The binder covered a patch of a DUF6036 domain-containing protein from Verrucomicrobiae, made up of an exposed β-strand and the loops and helix around it. This surface mixed nonpolar and acidic side chains with backbone groups available for hydrogen bonding.

Target sequence: MNQDFKELLQLFEEHEVEYMIVGGYAVIRYTQPRYTKDLDLWIRPTAGNAARVRKAFQKFGIPLIEVTEEDFASPGLQFMIGVSPNAIDFLTTIQGVNFDEAWERRLTSETSAGKLNYLSIDDLITSKRAIGRLQDLADVEEILRIHPDAEPK

Starting sequence of the 91-residue minibinder: GALYVIVLKKEVNGKKVKFVFPLSDLLESDVDRVLETAGLPKNVRKKVKKGVKEREDDIEGPEPVSFDIEEADEDNPDDVYKLKVTVQRLN

The two are predicted to dock like this:
Amino acid sequence: MNQDFKELLQLFEEHEVEYMIVGGYAVIRYTQPRYTKDLDLWIRPTAGNAARVRKAFQKFGIPLIEVTEEDFASPGLQFMIGVSPNAIDFLTTIQGVNFDEAWERRLTSETSAGKLNYLSIDDLITSKRAIGRLQDLADVEEILRIHPDAEPK
Amino acid sequence: GALYVIVLKKEVNGKKVKFVFPLSDLLESDVDRVLETAGLPKNVRKKVKKGVKEREDDIEGPEPVSFDIEEADEDNPDDVYKLKVTVQRLN
Repeated sequence: MNQDFKELLQLFEEHEVEYMIVGGYAVIRYTQPRYTKDLDLWIRPTAGNAARVRKAFQKFGIPLIEVTEEDFASPGLQFMIGVSPNAIDFLTTIQGVNFDEAWERRLTSETSAGKLNYLSIDDLITSKRAIGRLQDLADVEEILRIHPDAEPK
Repeated sequence: GALYVIVLKKEVNGKKVKFVFPLSDLLESDVDRVLETAGLPKNVRKKVKKGVKEREDDIEGPEPVSFDIEEADEDNPDDVYKLKVTVQRLN
């Protein structure tokens, strides 16, 4: 995980932003590939949390270009900063999973970047199956090969 | 830093998503990559890329450039993509 990602995640912790790591870095958390991937962050879509995101962005130096605090307070946003494969995606919705329920099941990990919140292995599998693209189903197969006991509801 | 931003408002089957993609350039491959990230089918991506190409001189100006696309996925015709594409040069 690059230094800009670590710095942003530390600011999110400091400002009490409610987020979960999803997508490729969540897959990496449950497997052991050494891929360089964009960082995908699922943001709780509430007014209070959106205000915390804005303050963390202000501290990090992320300008709100064509995106508003209200966009972060509502489902249906995907805001990218940077350029792939070193981009950070901020999402307020993922397929197949509700934020409030996923939050209660989240994996919290202590890392060199501080305390990180990850989508649970079960919710990650559920989301990938709901998306259903070939790469997403391949990710599910890899997860289950390493964690054969993982079974979403 | 980014020199452009593409704002893509996508509606498919009643689901609305706003994408905000900063870009260093508007090379066809870099535009295609963000359109693929937005989940657009190949035929829809071609139409968006054509729209951006046709307006490249206006995009280099000071005002944002917007256009609309309505196009079905050729492999899944029930999936009709309604797009509002805005491209803005930063600086």

All structures and outcomes here came from modelling, and although plausible, none was checked by experiment.

In the starting design, the binder's second strand ran alongside the target's strand. Binder Lys18 made backbone hydrogen bonds with target Gly76 and Gln78, and binder Val20 did so with Gln78 and Met80. Each mutant was built on and compared with the parent sequence, meaning the best design up to that point.

## Mutant 1: position 5

With p.Val5Tyr, predicted binding was weaker. Val5, on the binder's first strand, had rested against Ile65 in a target loop. The tyrosine mutant could not be placed reliably on the target, so its contacts were unknown. A large aromatic ring may have fitted poorly where a compact valine had sat. The mutation was discarded.

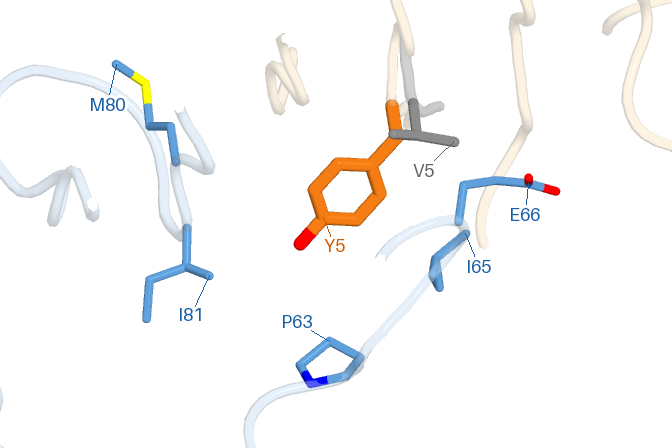
The p.Val5Tyr site near target Ile65, Glu66 and Met80, with the old side chain gray, the new one orange and target residues blue. Here and below, any dashes link polar atoms that lie close in one sampled model; the description keeps to bonds found in a majority of the models.

## Mutant 2: position 90

The mutation p.Leu90Ile was predicted to be tolerated, with no clear change in binding. Leucine and isoleucine at this binder loop position both lay against target Ile65. They differ in branching but share size and nonpolar character, which probably made them interchangeable here. The parent sequence kept Leu90.

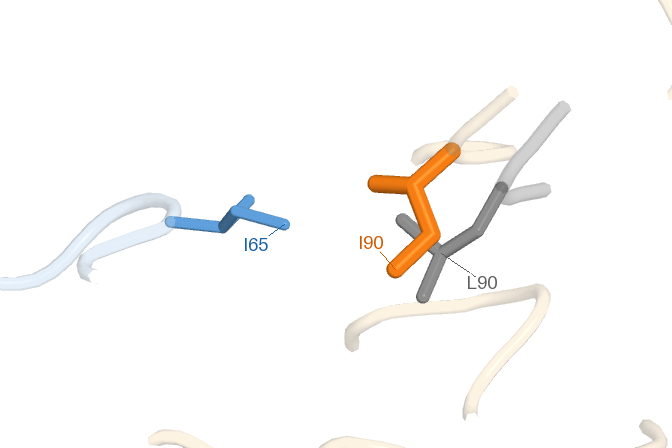
Close-up of p.Leu90Ile beside target Ile65.

## Mutant 3: positions 19 and 90

Together, p.Phe19Leu and p.Leu90Met left predicted binding about the same. On the binder's second strand, Leu19 leaned on target Gln78 as phenylalanine had, while Met90 preserved the contact with target Ile65. Binder Phe21 also gained a contact with Gln78. Both sites seemed to accept another nonpolar side chain, but neither mutation was kept.

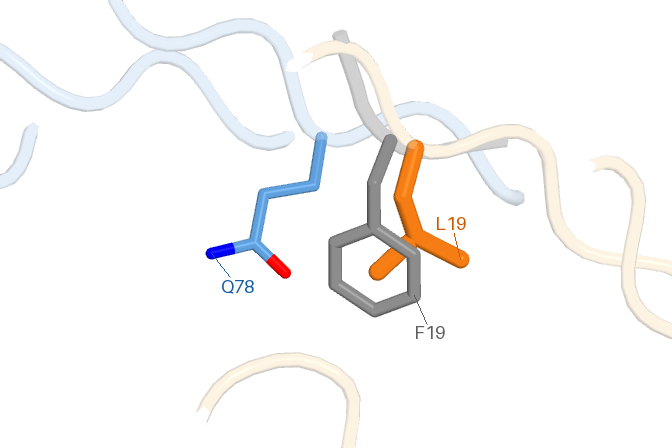
Close-up of p.Phe19Leu beside target Gln78.

## Mutant 4: position 18

A large predicted loss followed p.Lys18Glu. Besides pairing through its backbone, binder Lys18 had formed a salt bridge with Asp71 on a target helix and a hydrogen bond to the backbone of target Glu66. The model found no dependable arrangement for the mutant complex. Glutamate would probably repel Asp71, and it cannot donate a side-chain hydrogen bond as lysine does. Lys18 stayed.

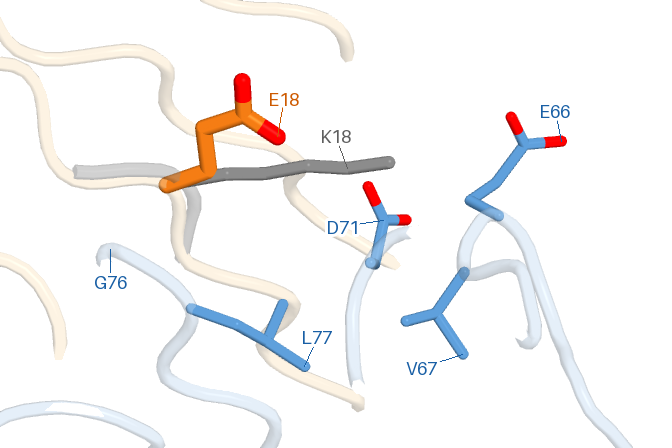
The p.Lys18Glu mutant laid onto the earlier design's pose, near target Glu66 and Asp71.

## Mutant 5: position 17

The p.Val17Glu mutant was predicted to bind better. Val17, on the binder's second strand, had only grazed target Gly76 and Gln78, whereas Glu17 settled against Gly76. Elsewhere, binder Val5 lost its contact with target Ile65. The longer side chain may have reached the target more easily, though no salt bridge appeared to explain a role for its charge. This mutant became the parent sequence.

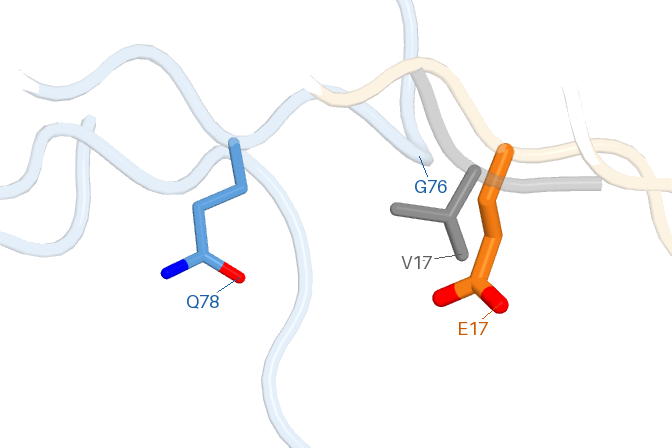
Close-up of p.Val17Glu with target Gly76 and Gln78.

## Mutant 6: position 22

Introducing p.Pro22Ile was predicted to be damaging. Pro22, on the binder's second strand, had lain against target Met80 and Ile81. Isoleucine contacted Phe79 and Ile81 and made backbone hydrogen bonds with Met80 and Gly82, while binder Arg33 gained a salt bridge with target Asp38.

These added contacts did not explain the loss. Proline lacks a backbone NH to donate, but its ring restricts the chain, and that stiffness may have been worth more than extended strand pairing. Pro22 was retained.

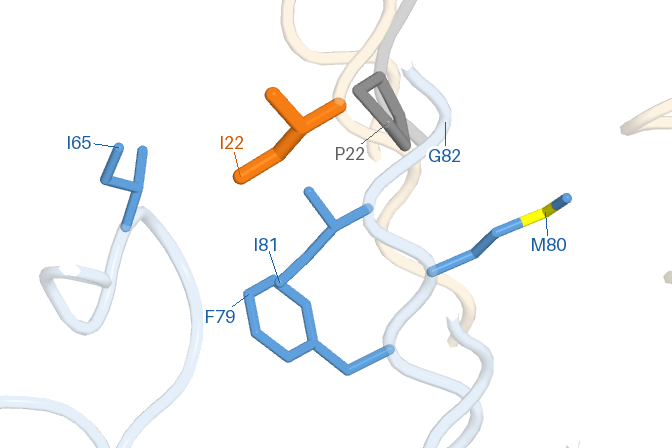
Close-up of p.Pro22Ile alongside the target stretch from Phe79 to Gly82.

## Mutant 7: position 39

Predicted binding was much stronger with p.Gly39Arg. Gly39, in a binder loop, had made no lasting contact with the target, and arginine only brushed target Gln95 and Arg133. Such faint contacts could not account for so large a gain. Replacing a flexible glycine may have steadied the loop, but that was conjecture. Arg39 joined the parent sequence.

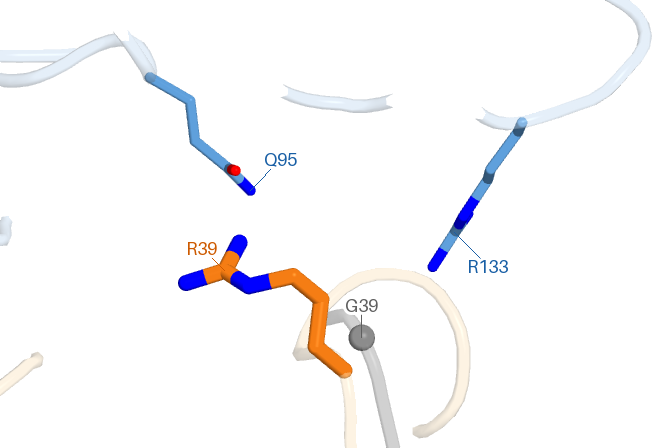
Close-up of p.Gly39Arg with target Gln95 and Arg133.

## Mutant 8: positions 36 and 37

The pair p.Glu36Asp and p.Thr37Asp brought a predicted gain. Both sites lay on the binder's first helix, where Glu36 had made only marginal contact with target Arg133, and Thr37 with target Gln78. Asp36 now hydrogen-bonded to Arg133 through its backbone, and Asp37 both pressed against Gln78 and hydrogen-bonded to it. Binder Arg33 also formed a salt bridge with target Asp38.

The new polar contacts apparently outweighed any cost of placing Asp37 near the similarly charged target Asp89. Neither mutation could be credited alone, and both were carried forward.

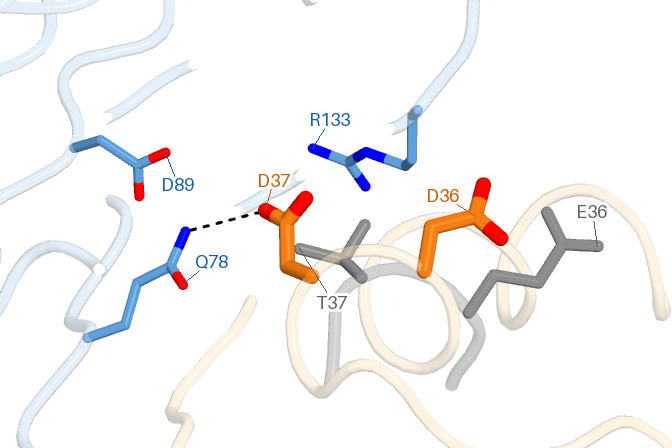
Close-up of p.Thr37Asp and p.Glu36Asp with target Gln78, Asp89 and Arg133.

## Mutant 9: positions 25 and 86

Combining p.Asp25Gly and p.Thr86Arg was predicted to be advantageous. Position 25, in a binder loop, had no persistent target contact before or after. On the binder's fourth strand, Thr86 had likewise made none, but the long, positive Arg86 reached target Glu66 and formed a salt bridge. That bridge was the most visible explanation, although an indirect contribution from Gly25 remained possible. Both entered the parent sequence.

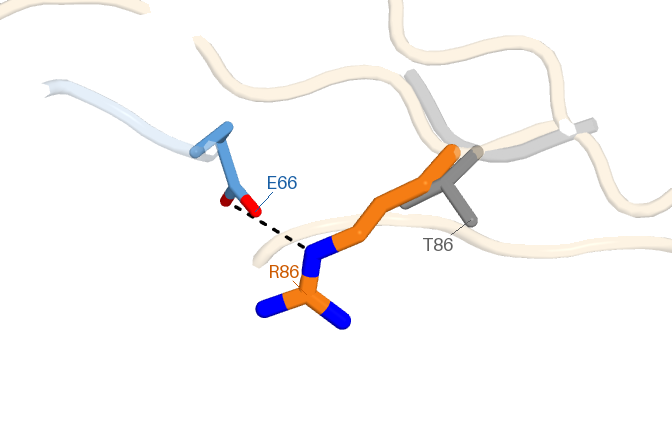
Close-up of p.Thr86Arg with target Glu66.

## Mutant 10: positions 18 and 22

The mutant carrying p.Lys18Val and p.Pro22Ile was predicted to bind far worse. Val18 kept the backbone pairing and a contact with target Leu77, but lost the salt bridge to Asp71 and the hydrogen bond to the Glu66 backbone. Ile22 again bonded with the backbone of target Met80 and Gly82, and it touched Ile65, Phe79 and Ile81.

Since p.Pro22Ile alone had caused a smaller predicted loss on an earlier parent sequence, removing lysine's polar contacts probably added to the damage. Both mutations were dropped.

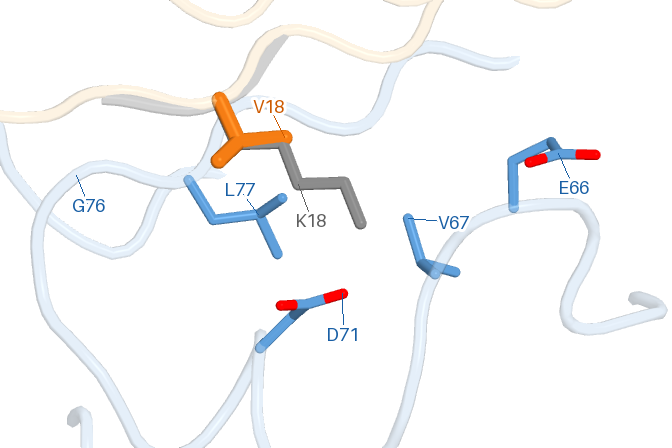
Close-up of p.Lys18Val with target Glu66, Asp71 and Leu77.

## Mutant 11: positions 18 and 37

Making p.Lys18Arg and p.Asp37Asn together weakened predicted binding. Arg18 preserved most of lysine's interactions, including the salt bridge, but no longer packed against target Asp71. Asn37 still touched and hydrogen-bonded to target Gln78, without putting a negative charge near Asp89.

On paper these were mild changes, and the contacts gave no clear cause for the loss. Arginine's broad, flat tip may have fitted less well, or asparagine may have been a poorer partner for Gln78. The parent sequence was unchanged.

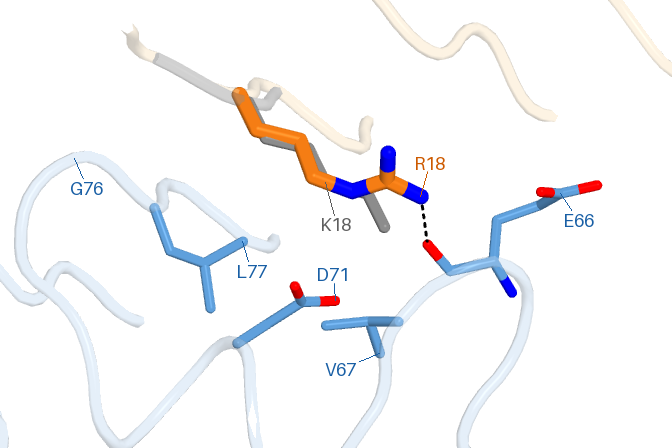
Close-up of p.Lys18Arg with target Glu66, Asp71 and Leu77.

## Mutant 12: position 18

On the current parent sequence, p.Lys18Glu was predicted to be severely damaging. As before, the lysine's links to target Asp71 and the Glu66 backbone gave way to a complex that could not be modelled reliably. The contacts gained since mutant 4 evidently did not compensate for reversing this charge, and the mutation was rejected.

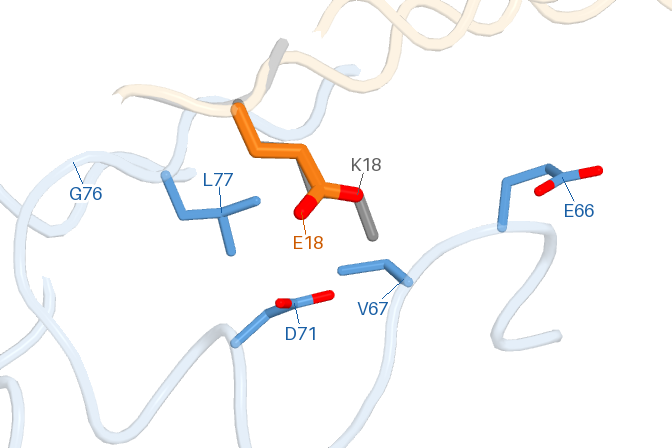
The p.Lys18Glu mutant overlaid on the earlier design's pose, with target Glu66, Asp71 and Leu77.

## Mutant 13: positions 20 and 21

Predicted binding was much weaker with p.Val20Ile and p.Phe21Arg. Ile20 maintained valine's strand pairing and its contacts with target Glu66 and Phe79, and added one with Val67. Arg21 stayed against target Met80 and formed a salt bridge with Asp89, but gave up phenylalanine's contact with Gln78. Binder Asp37 was no longer close to Asp89, while binder Arg39 approached the like charge of target Arg133.

A salt bridge may have been poor compensation for an aromatic ring covering Gln78 and Met80, or the larger Ile20 may have crowded the paired strands. The two could not be separated, and neither was kept.

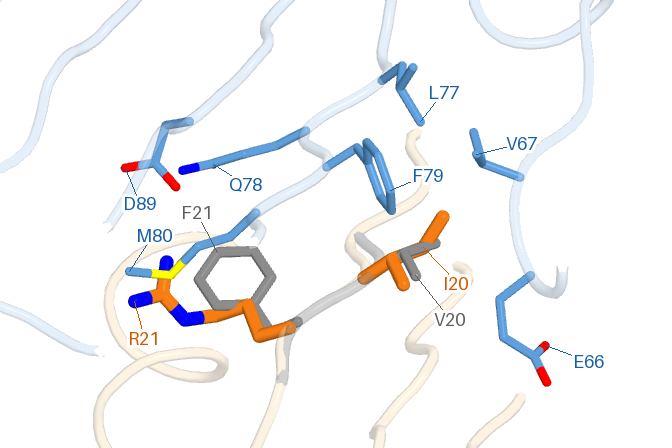
Close-up of p.Val20Ile and p.Phe21Arg with target Val67, Gln78, Phe79, Met80 and Asp89.

## Mutant 14: positions 21 and 33

The combination of p.Phe21Val and p.Arg33Ile produced a predicted loss. Where Phe21 had covered target Gln78 and Met80, the small valine scarcely reached Met80. Arg33, on the binder's first helix, had bridged to target Asp38, hydrogen-bonded to Ser84 and lain against Met80, and isoleucine sustained none of this. Both mutations loosened contact with Met80, and either could have caused the loss. Phe21 and Arg33 remained.

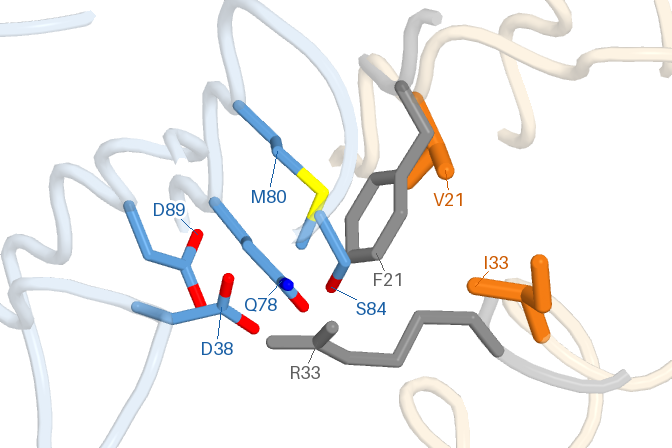
Close-up of p.Arg33Ile and p.Phe21Val with target Asp38, Gln78, Met80 and Ser84.

## Mutant 15: position 37

With p.Asp37Trp, the binder was predicted to bind worse. Tryptophan rested on target Met80 and removed the charge near Asp89, but the hydrogen bond and packing with Gln78 disappeared. So did the salt bridge from binder Arg33 to target Asp38. The bulky ring seemed to disrupt a useful set of polar contacts, and Asp37 was retained.

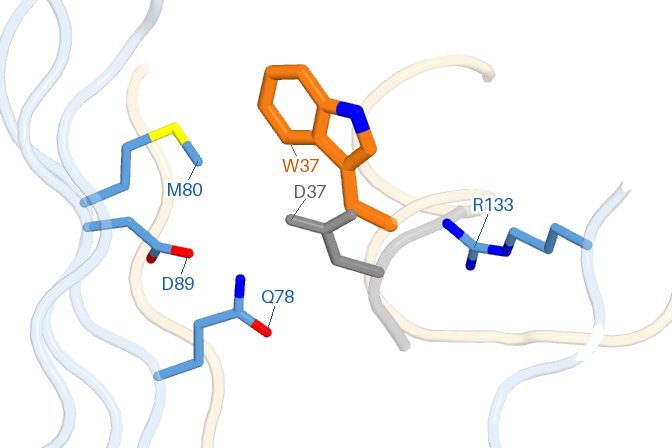
Close-up of p.Asp37Trp with target Gln78, Met80 and Asp89.

## The best design and the target's preferences

Mutant 9 was the best design overall and was predicted to bind far better than the start, with a confidently modelled interface. It carried p.Val17Glu, p.Asp25Gly, p.Glu36Asp, p.Thr37Asp, p.Gly39Arg and p.Thr86Arg.

Final sequence: GALYVIVLKKEVNGKKEKFVFPLSGLLESDVDRVLDDARLPKNVRKKVKKGVKEREDDIEGPEPVSFDIEEADEDNPDDVYKLKVRVQRLN

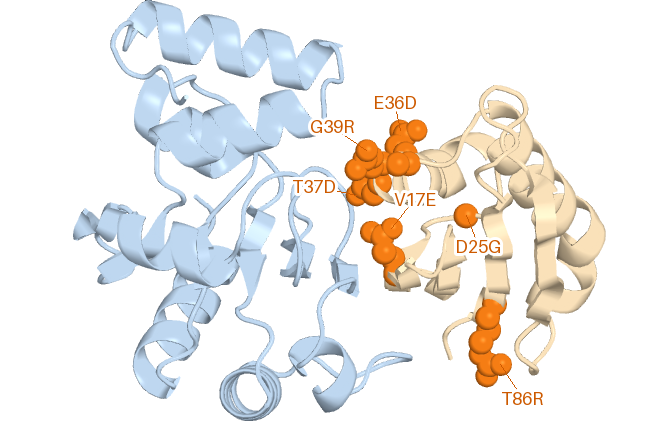
The whole final complex, with the target pale blue, the binder pale orange and side chains that differ from the start as orange spheres.

The predictions favored a binder strand paired through positions 18 and 20 with the target's Gly76, Gln78 and Met80. The clearest side-chain preference was lysine at 18, reaching target Asp71 and the Glu66 backbone. Along the same strand, they favored Glu17 against Gly76 and Pro22 against Met80. Compact Val20 and aromatic Phe21 also looked worth keeping, though each was changed only alongside another residue. Positions 19 and 90 tolerated the nonpolar alternatives tried.

Around that strand, the favored designs used polar partners: binder Arg33 for target Asp38 and Ser84, a small Asp37 for Gln78, and Arg86 for Glu66. Arg39 was strongly favored for unclear reasons, as neither it nor Asp36 held a steady target contact in the final model.

The predictions argued above all against a negative charge at binder position 18, and also against tyrosine at 5, isoleucine at 22 and tryptophan at 37. An extra hydrogen bond or salt bridge did not by itself ensure stronger predicted binding, especially when an existing contact was given up for it.